# Recognizing a basic surface on an ArsR family regulator

A surface that mixes positive charges, exposed backbone and nonpolar side chains poses a problem of compensation. Every polar group that a binder covers gives up water and needs a new partner, while nonpolar patches call for a close fit. The target here, an ArsR family transcriptional regulator from the Rhizobium/Agrobacterium group, presents such a surface to an 80-residue minibinder.

Target sequence: MLARTRTRNKILLVIAPTLFQCRKTLDAFGVHISRVGEIRSVTKALQLRGWTPGTPFIAADREQWFATAAGRELSLALDALMLDGRVRVASQTELDELSKPELLDVR

Starting binder: QEIEYDVDVRESEDGNEYWIQIEPRGPPWFLIYVYIRRDGDNTVIEAEVEDLENLRKVLDELPEDDRRRILEALGIEVAQ

The predicted pose of the binder on its target:
Amino acid sequence: MLARTRTRNKILLVIAPTLFQCRKTLDAFGVHISRVGEIRSVTKALQLRGWTPGTPFIAADREQWFATAAGRELSLALDALMLDGRVRVASQTELDELSKPELLDVR
Amino acid sequence: QEIEYDVDVRESEDGNEYWIQIEPRGPPWFLIYVYIRRDGDNTVIEAEVEDLENLRKVLDELPEDDRRRILEALGIEVAQ
């Protein structure tokens, strides 16, 4: 039986117009598979609302997003939210932590 | 191969807004997103039709605790 939402940890957004691109982005940034519970995929501008201000994100190859209207909309919404301080680019320290296995505290 | 879901039901500080997001931890990959705002007796639901259809299909596959939280956010009385 696996726990589902027991984490109180920081959430990091992986943002791209498709889930395939989100998965590629996670791989490119080296996010460790044990960290999947700390990651939330965002593929639509609507999903960018409601996060705690200052929520970190990763994104890659954003120039490719303009190939579709949905990708363009996502890019514009992301830029607006960055300007407002609602989301921010993940720091290198945060990325370094996510590249490591989640520590298991077993007694 | 069984897949678990990440079920996130976020609530605003005043309790009048909810963000529901459901994402499997493996394939087949999909994402469900629903926004809900309550203003007294009025409820506004903002979601794509496809996401609402997928939510209804997935609800039966979720653990009872997750299903209950989602139904309560939608304002639907929890069955049984």

The site comprises a short target strand (I39, R40, S41), helical residues including V36, L46 and Q47, and loop residues including R49, G50 and W51. The binder meets it mainly with strands and loops. All structures and binding effects here are computed from models of the interface, and none is measured. Each mutant is made from, and compared with, the working design, meaning the best one so far.

## E23T+R25E

Binder E23, on strand 2, hydrogen bonds to both the side chain and the backbone of target S41. Binder R25, in a loop, rests against target V36. Predicted binding is much weaker for the mutant, and the starting design stays.

The model finds no reliable binding arrangement. Threonine may be too short to reach S41, although the charge reversal at binder position 25 could also be responsible.

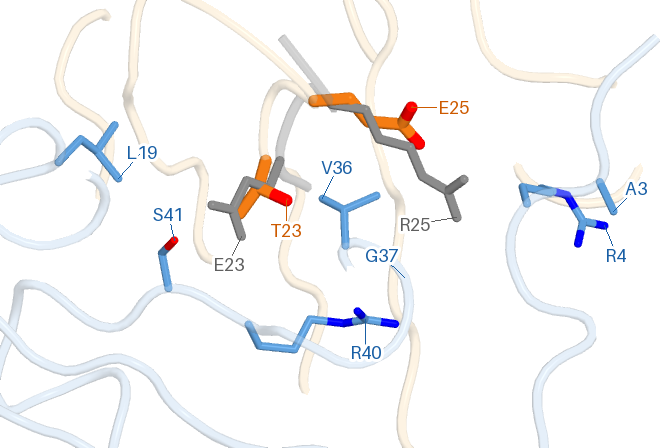
E23T+R25E is overlaid on the earlier design's pose near target V36, R40 and S41, with old side chains gray, new ones orange and target residues blue. Only one of the repeated predictions is pictured each time, with dashes for its possible hydrogen bonds; a bond that most other predictions lack is treated as absent in the text.

## Y33F+E53R

Binder Y33, on strand 3, lies against target L46 and Q47 and hydrogen bonds to the L46 backbone. Binder E53, in helix 1, has no persistent target contact. The mutant is predicted to bind more tightly and becomes the working design.

F33 keeps both packing contacts without the hydrogen bond, while R53 also makes no lasting contact. A ring freed from placing a hydroxyl may settle more comfortably, but an indirect effect of R53 cannot be excluded.

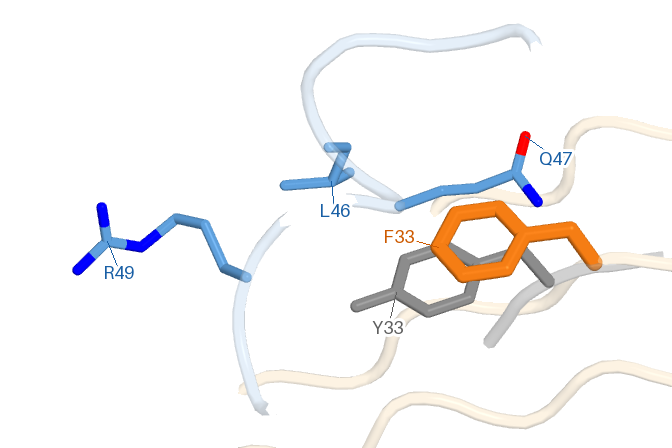
Y33F is shown beside target L46, Q47 and R49.

## D6G+F33N

Binder D6, on strand 1, forms a salt bridge with target R40, and the newly installed F33 covers target L46 and Q47. These edits are expected to reduce affinity sharply, and neither is kept.

The mutant cannot be placed with confidence. Glycine removes a side chain and tends to loosen strands, while asparagine offers a small polar group to a leucine. Either could be costly.

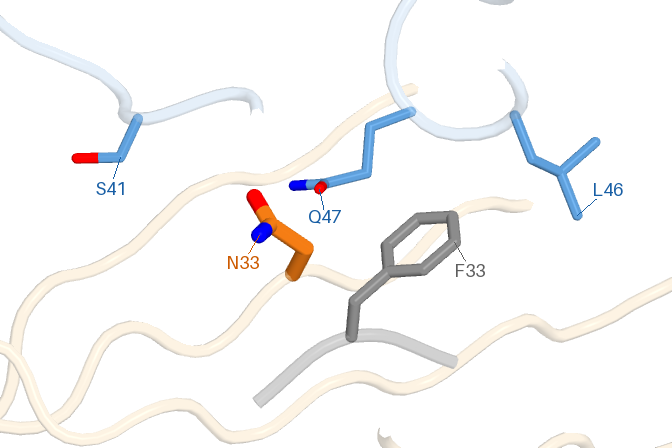
F33N is superimposed on the earlier pose, with target S41, L46 and Q47.

## R10I+W19H

In the working design, binder R10 on strand 1 hydrogen bonds to the backbone of target Q47 and R49 and leans on target W51. Binder W19, on strand 2, touches target R49 and G50 and hydrogen bonds to the target's L46 backbone. The mutant is predicted to bind far more weakly and is set aside.

No dependable pose emerges. Isoleucine cannot donate arginine's hydrogen bonds, which is a plausible cause, though the histidine's share is unknown.

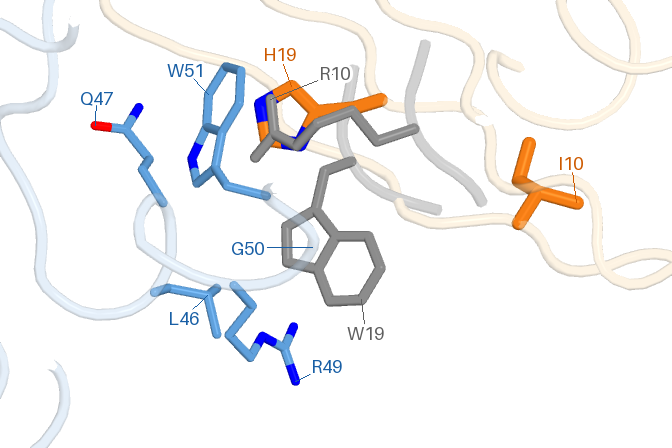
R10I+W19H appears with target L46, Q47, R49, G50 and W51.

## R10L+W19N

These edits replace the same binder pair, which spans the target from L46 to W51. Predicted binding is again much weaker, so the working design stands.

The binding arrangement is uncertain. Leucine suits a strand less well than isoleucine and equally lacks side-chain donors, so backbone carbonyls on the target may go unanswered. Asparagine also puts a polar group where the indole packed.

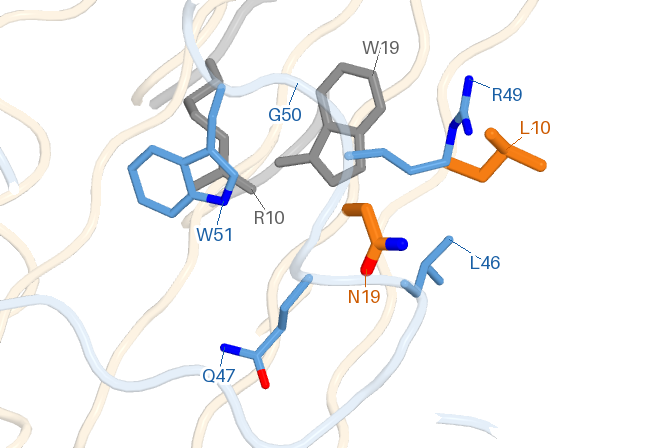
R10L+W19N is laid onto the earlier pose around target Q47, R49, G50 and W51.

## R10I+F33L

Binder R10 bonds to the target backbone at Q47 and R49, and binder F33 packs against target L46 and Q47. A large reduction in affinity is expected, and the pair is dropped.

The model settles on no convincing complex. R10I thus accompanies weaker predicted binding even with binder W19 intact, which raises suspicion of the arginine's loss. Exchanging a flat ring for leucine may contribute too.

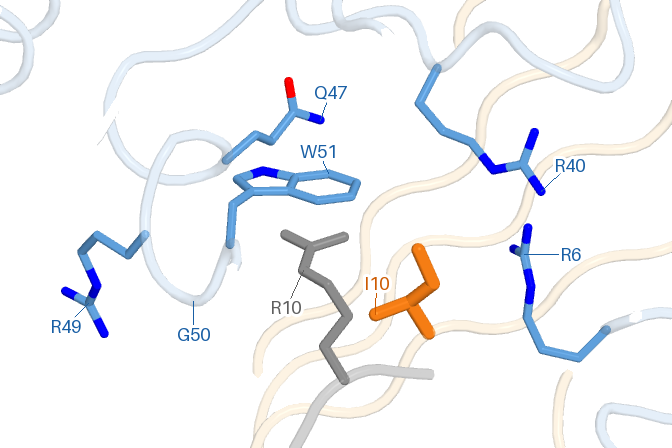
R10I is drawn among target R40, Q47, R49 and W51.

## F33L+Y35F

Binder F33 and Y35 are neighbors on strand 3. Both touch target L46, and F33 also meets target Q47. This mutant is predicted to bind much more weakly and is not carried forward.

Its placement is unreliable. Both new residues are hydrophobic, so nonpolar character alone seems insufficient here. The shape of the F33 ring or the Y35 hydroxyl may matter.

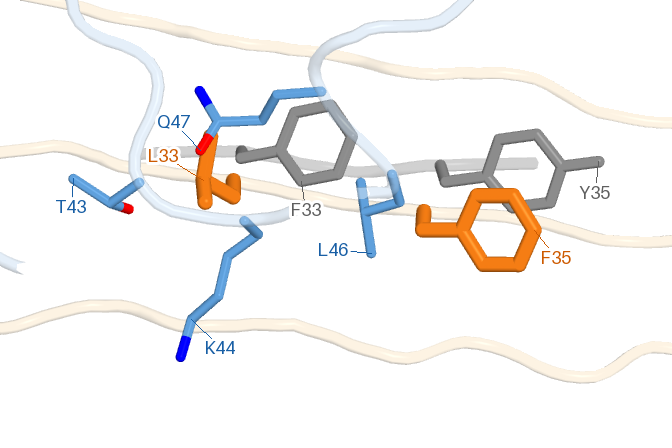
F33L+Y35F is shown with target T43, K44, L46 and Q47.

## Q21N+E50K

Binder Q21, on strand 2, links the target's S41 backbone and Q47 through hydrogen bonds. Binder E50, in helix 1, only grazes target L19. With these edits, predicted binding is far weaker, and the working design is retained.

No trustworthy pose is found. Asparagine keeps the amide but is one methylene shorter, perhaps too short to bridge both partners. Lysine also adds positive charge against a basic site.

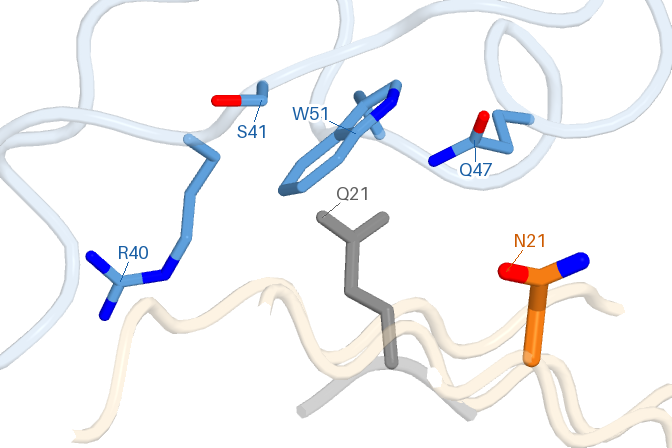
Q21N is overlaid on the earlier pose near target R40, S41 and Q47.

## R10M+E46P

Binder R10 combines backbone hydrogen bonds with packing on target W51, while binder E46, on strand 4, contacts target L46. The edits are expected to reduce affinity greatly and are discarded.

The model leaves the complex unresolved. Methionine approaches arginine's length without its donors. Proline lacks a backbone NH and can disrupt a sheet, so the binder's own fold may suffer.

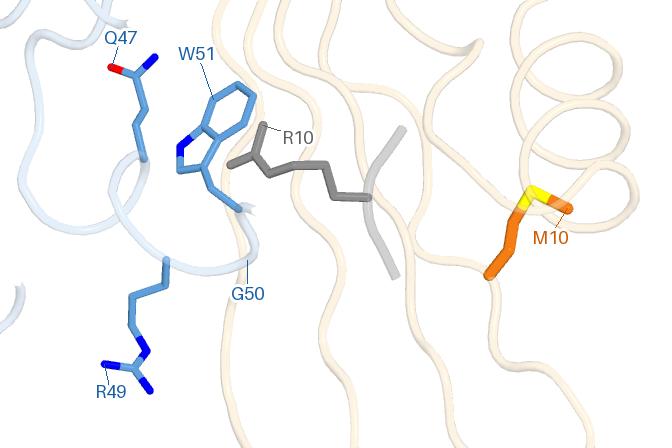
R10M is superimposed on the earlier pose beside target Q47, R49, G50 and W51.

## W29K+F33Y

Binder W29, in a loop, spreads across target R23, I33 and V36, and binder F33 sits on target L46 and Q47. Much weaker binding is predicted, so neither edit stays.

The mutant has no well-defined pose. Lysine replaces a broad ring with a narrow chain and could bring like charge toward target R23. Since the starting design does dock with tyrosine at position 33, W29K is the likelier cause of the lost pose.

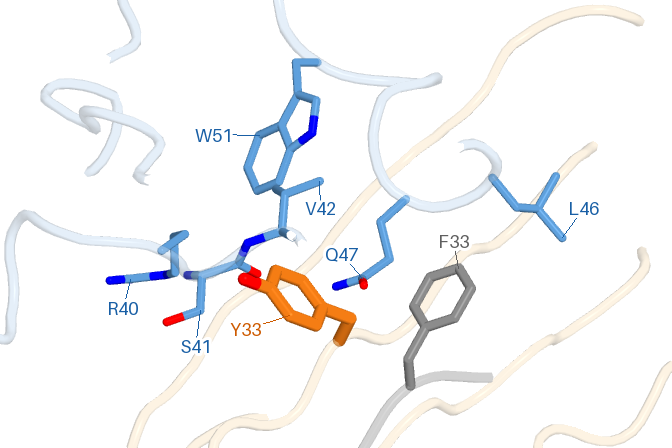
F33Y is laid onto the earlier pose among target S41, L46, Q47 and W51.

## E23D+E46P

Binder E23 packs against target R40 and S41 and hydrogen bonds to the latter's side chain and backbone. Binder E46 touches target L46. The mutant is predicted to bind far more weakly, leaving the working design unchanged.

No credible arrangement results. Aspartate preserves charge but may fall short of S41, and a proline in the strand is an equally reasonable explanation.

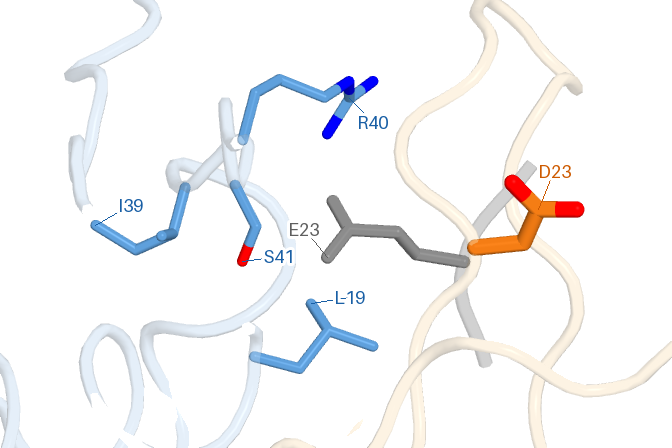
E23D appears with target L19, I39, R40 and S41.

## W19Y+F33Y

Binder W19 contacts target R49 and G50 and bonds to the target's L46 backbone, while binder F33 packs on target L46 and Q47. Predicted binding is much weaker, and the mutant is passed over.

Y19 retains the packing but loses the hydrogen bond, and Y33 regains its own bond to the L46 backbone. Elsewhere, binder R10 loses its bond to the target's Q47 backbone. The two tyrosines may shift the interface away from R10's preferred geometry, though these small changes do not fully explain so large an effect.

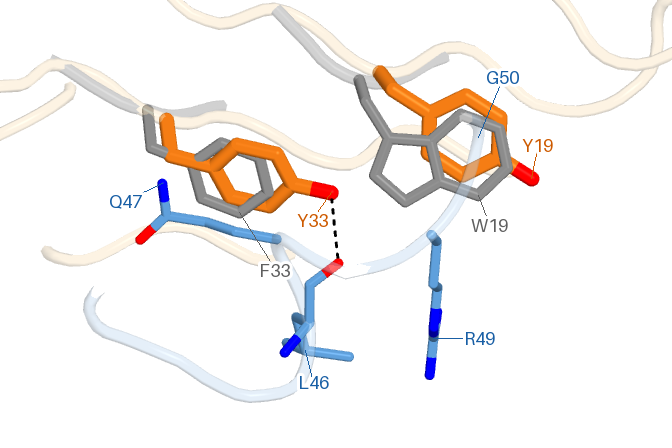
W19Y+F33Y is shown against target L46, Q47, R49 and G50.

## D8E+E23D

Binder D8, on strand 1, forms a salt bridge with target R40, and binder E23 engages target R40 and S41. The exchange is expected to reduce affinity substantially and is not adopted.

The mutant's position on the target is uncertain. Net charge is unchanged, with one acid lengthened and the other shortened, so exact carboxylate placement probably matters at one or both positions.

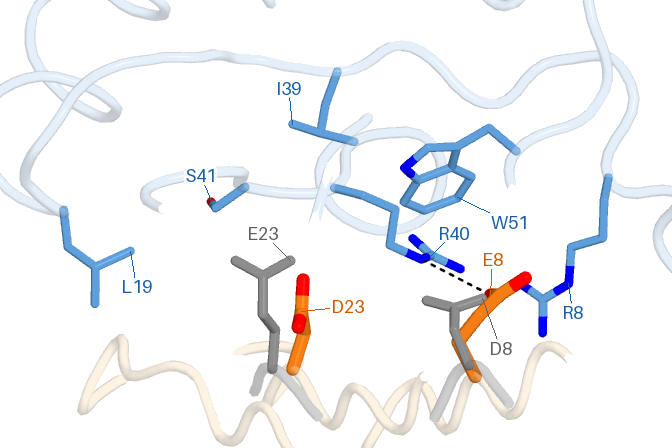
D8E+E23D is drawn near target I39, R40, S41 and W51.

## R10K+F33M

Binder R10 reaches the backbone of target Q47 and R49, and binder F33 covers target L46 and Q47. The mutant is predicted to bind much more weakly, so both original residues remain.

Docking is inconclusive. Lysine keeps the charge but lacks the flat, branched guanidinium that can bond in several directions. Flexible methionine may likewise be a poor substitute for a rigid ring.

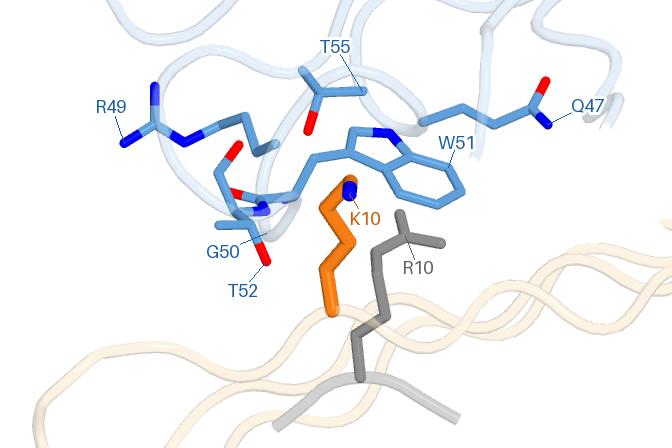
R10K is overlaid on the earlier pose with target Q47, R49, G50 and W51.

## W29Y+E48L

Binder W29 touches target R23, I33 and V36, and binder E48, also in a loop, lies against target K44. Predicted binding is weaker, though less drastically than for the other rejected mutants, and the working design holds.

Y29 reaches only target R23, while L48 packs on target K44 and Q47. Binder R10 again loses its bond to the Q47 backbone. The added leucine contact apparently fails to offset that loss, the reduced ring coverage and the removal of an acid beside K44.

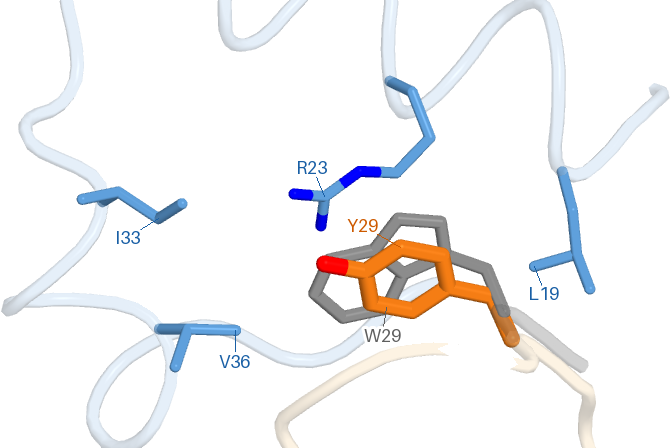
W29Y is shown with target L19, R23, I33 and V36.

## D6N+W19L

Binder D6 pairs with target R40 through a salt bridge. Binder W19 packs on target R49 and G50 and hydrogen bonds to the target's L46 backbone. These edits are expected to enhance affinity greatly, and the mutant becomes the working design.

N6 gives up the salt bridge but still packs on R40 and now hydrogen bonds to the backbone of target V36 and I39. Unlike a carboxylate, its amide can donate as well as accept. Binder L19 touches only R49, and binder E48 gains a salt bridge with target K44. The new backbone bonds may drive the gain, or the smaller leucine may allow a better fit. The two edits are never tested apart.

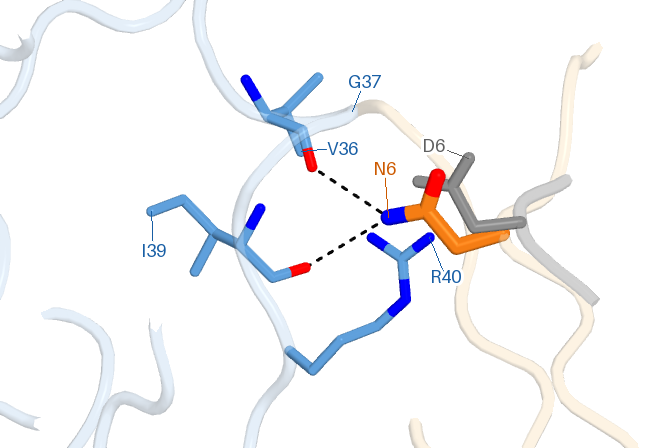
D6N appears beside target V36, G37, I39 and R40.

## The design with D6N+W19L+Y33F+E53R

This last mutant is the best overall. Its interface is modelled with confidence, and it is predicted to bind much more tightly than the starting design.

Final binder: QEIEYNVDVRESEDGNEYLIQIEPRGPPWFLIFVYIRRDGDNTVIEAEVEDLRNLRKVLDELPEDDRRRILEALGIEVAQ

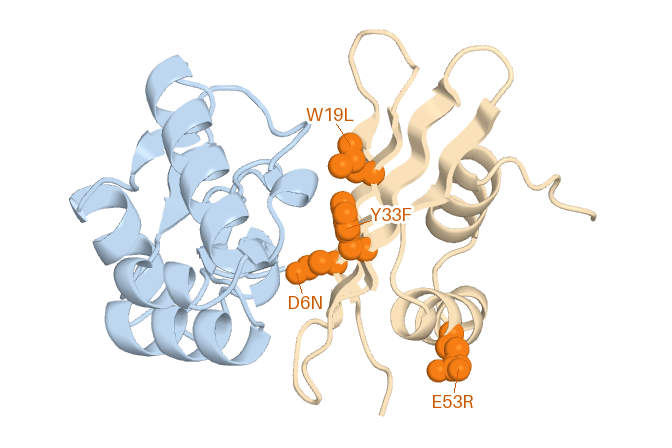
The final complex shows the target in pale blue and the binder in pale orange, with side chains that differ from the start as orange spheres.

## What this target wants

The predictions favor polar side chains that reach the target's exposed backbone. On the binder, these are an amide at position 6 for target V36 and I39, arginine at 10 for target Q47 and R49, and full-length Q21 and E23 for target S41. Binder acids D8, E17 and E48 meet target R40, R49 and K44, respectively.

For packing, the models favor binder F33 and Y35 over target L46, and the broad ring of binder W29 across target R23, I33 and V36. Binder position 19 need not be aromatic, since leucine serves alongside N6. No contact explains a role for binder R53.

The predictions disfavor replacing binder R10, shortening Q21 or E23, shrinking W29, removing the ring at 33, and putting glycine or proline into the contacting strands. Because every mutant carries two edits, these preferences remain inferences from pairs.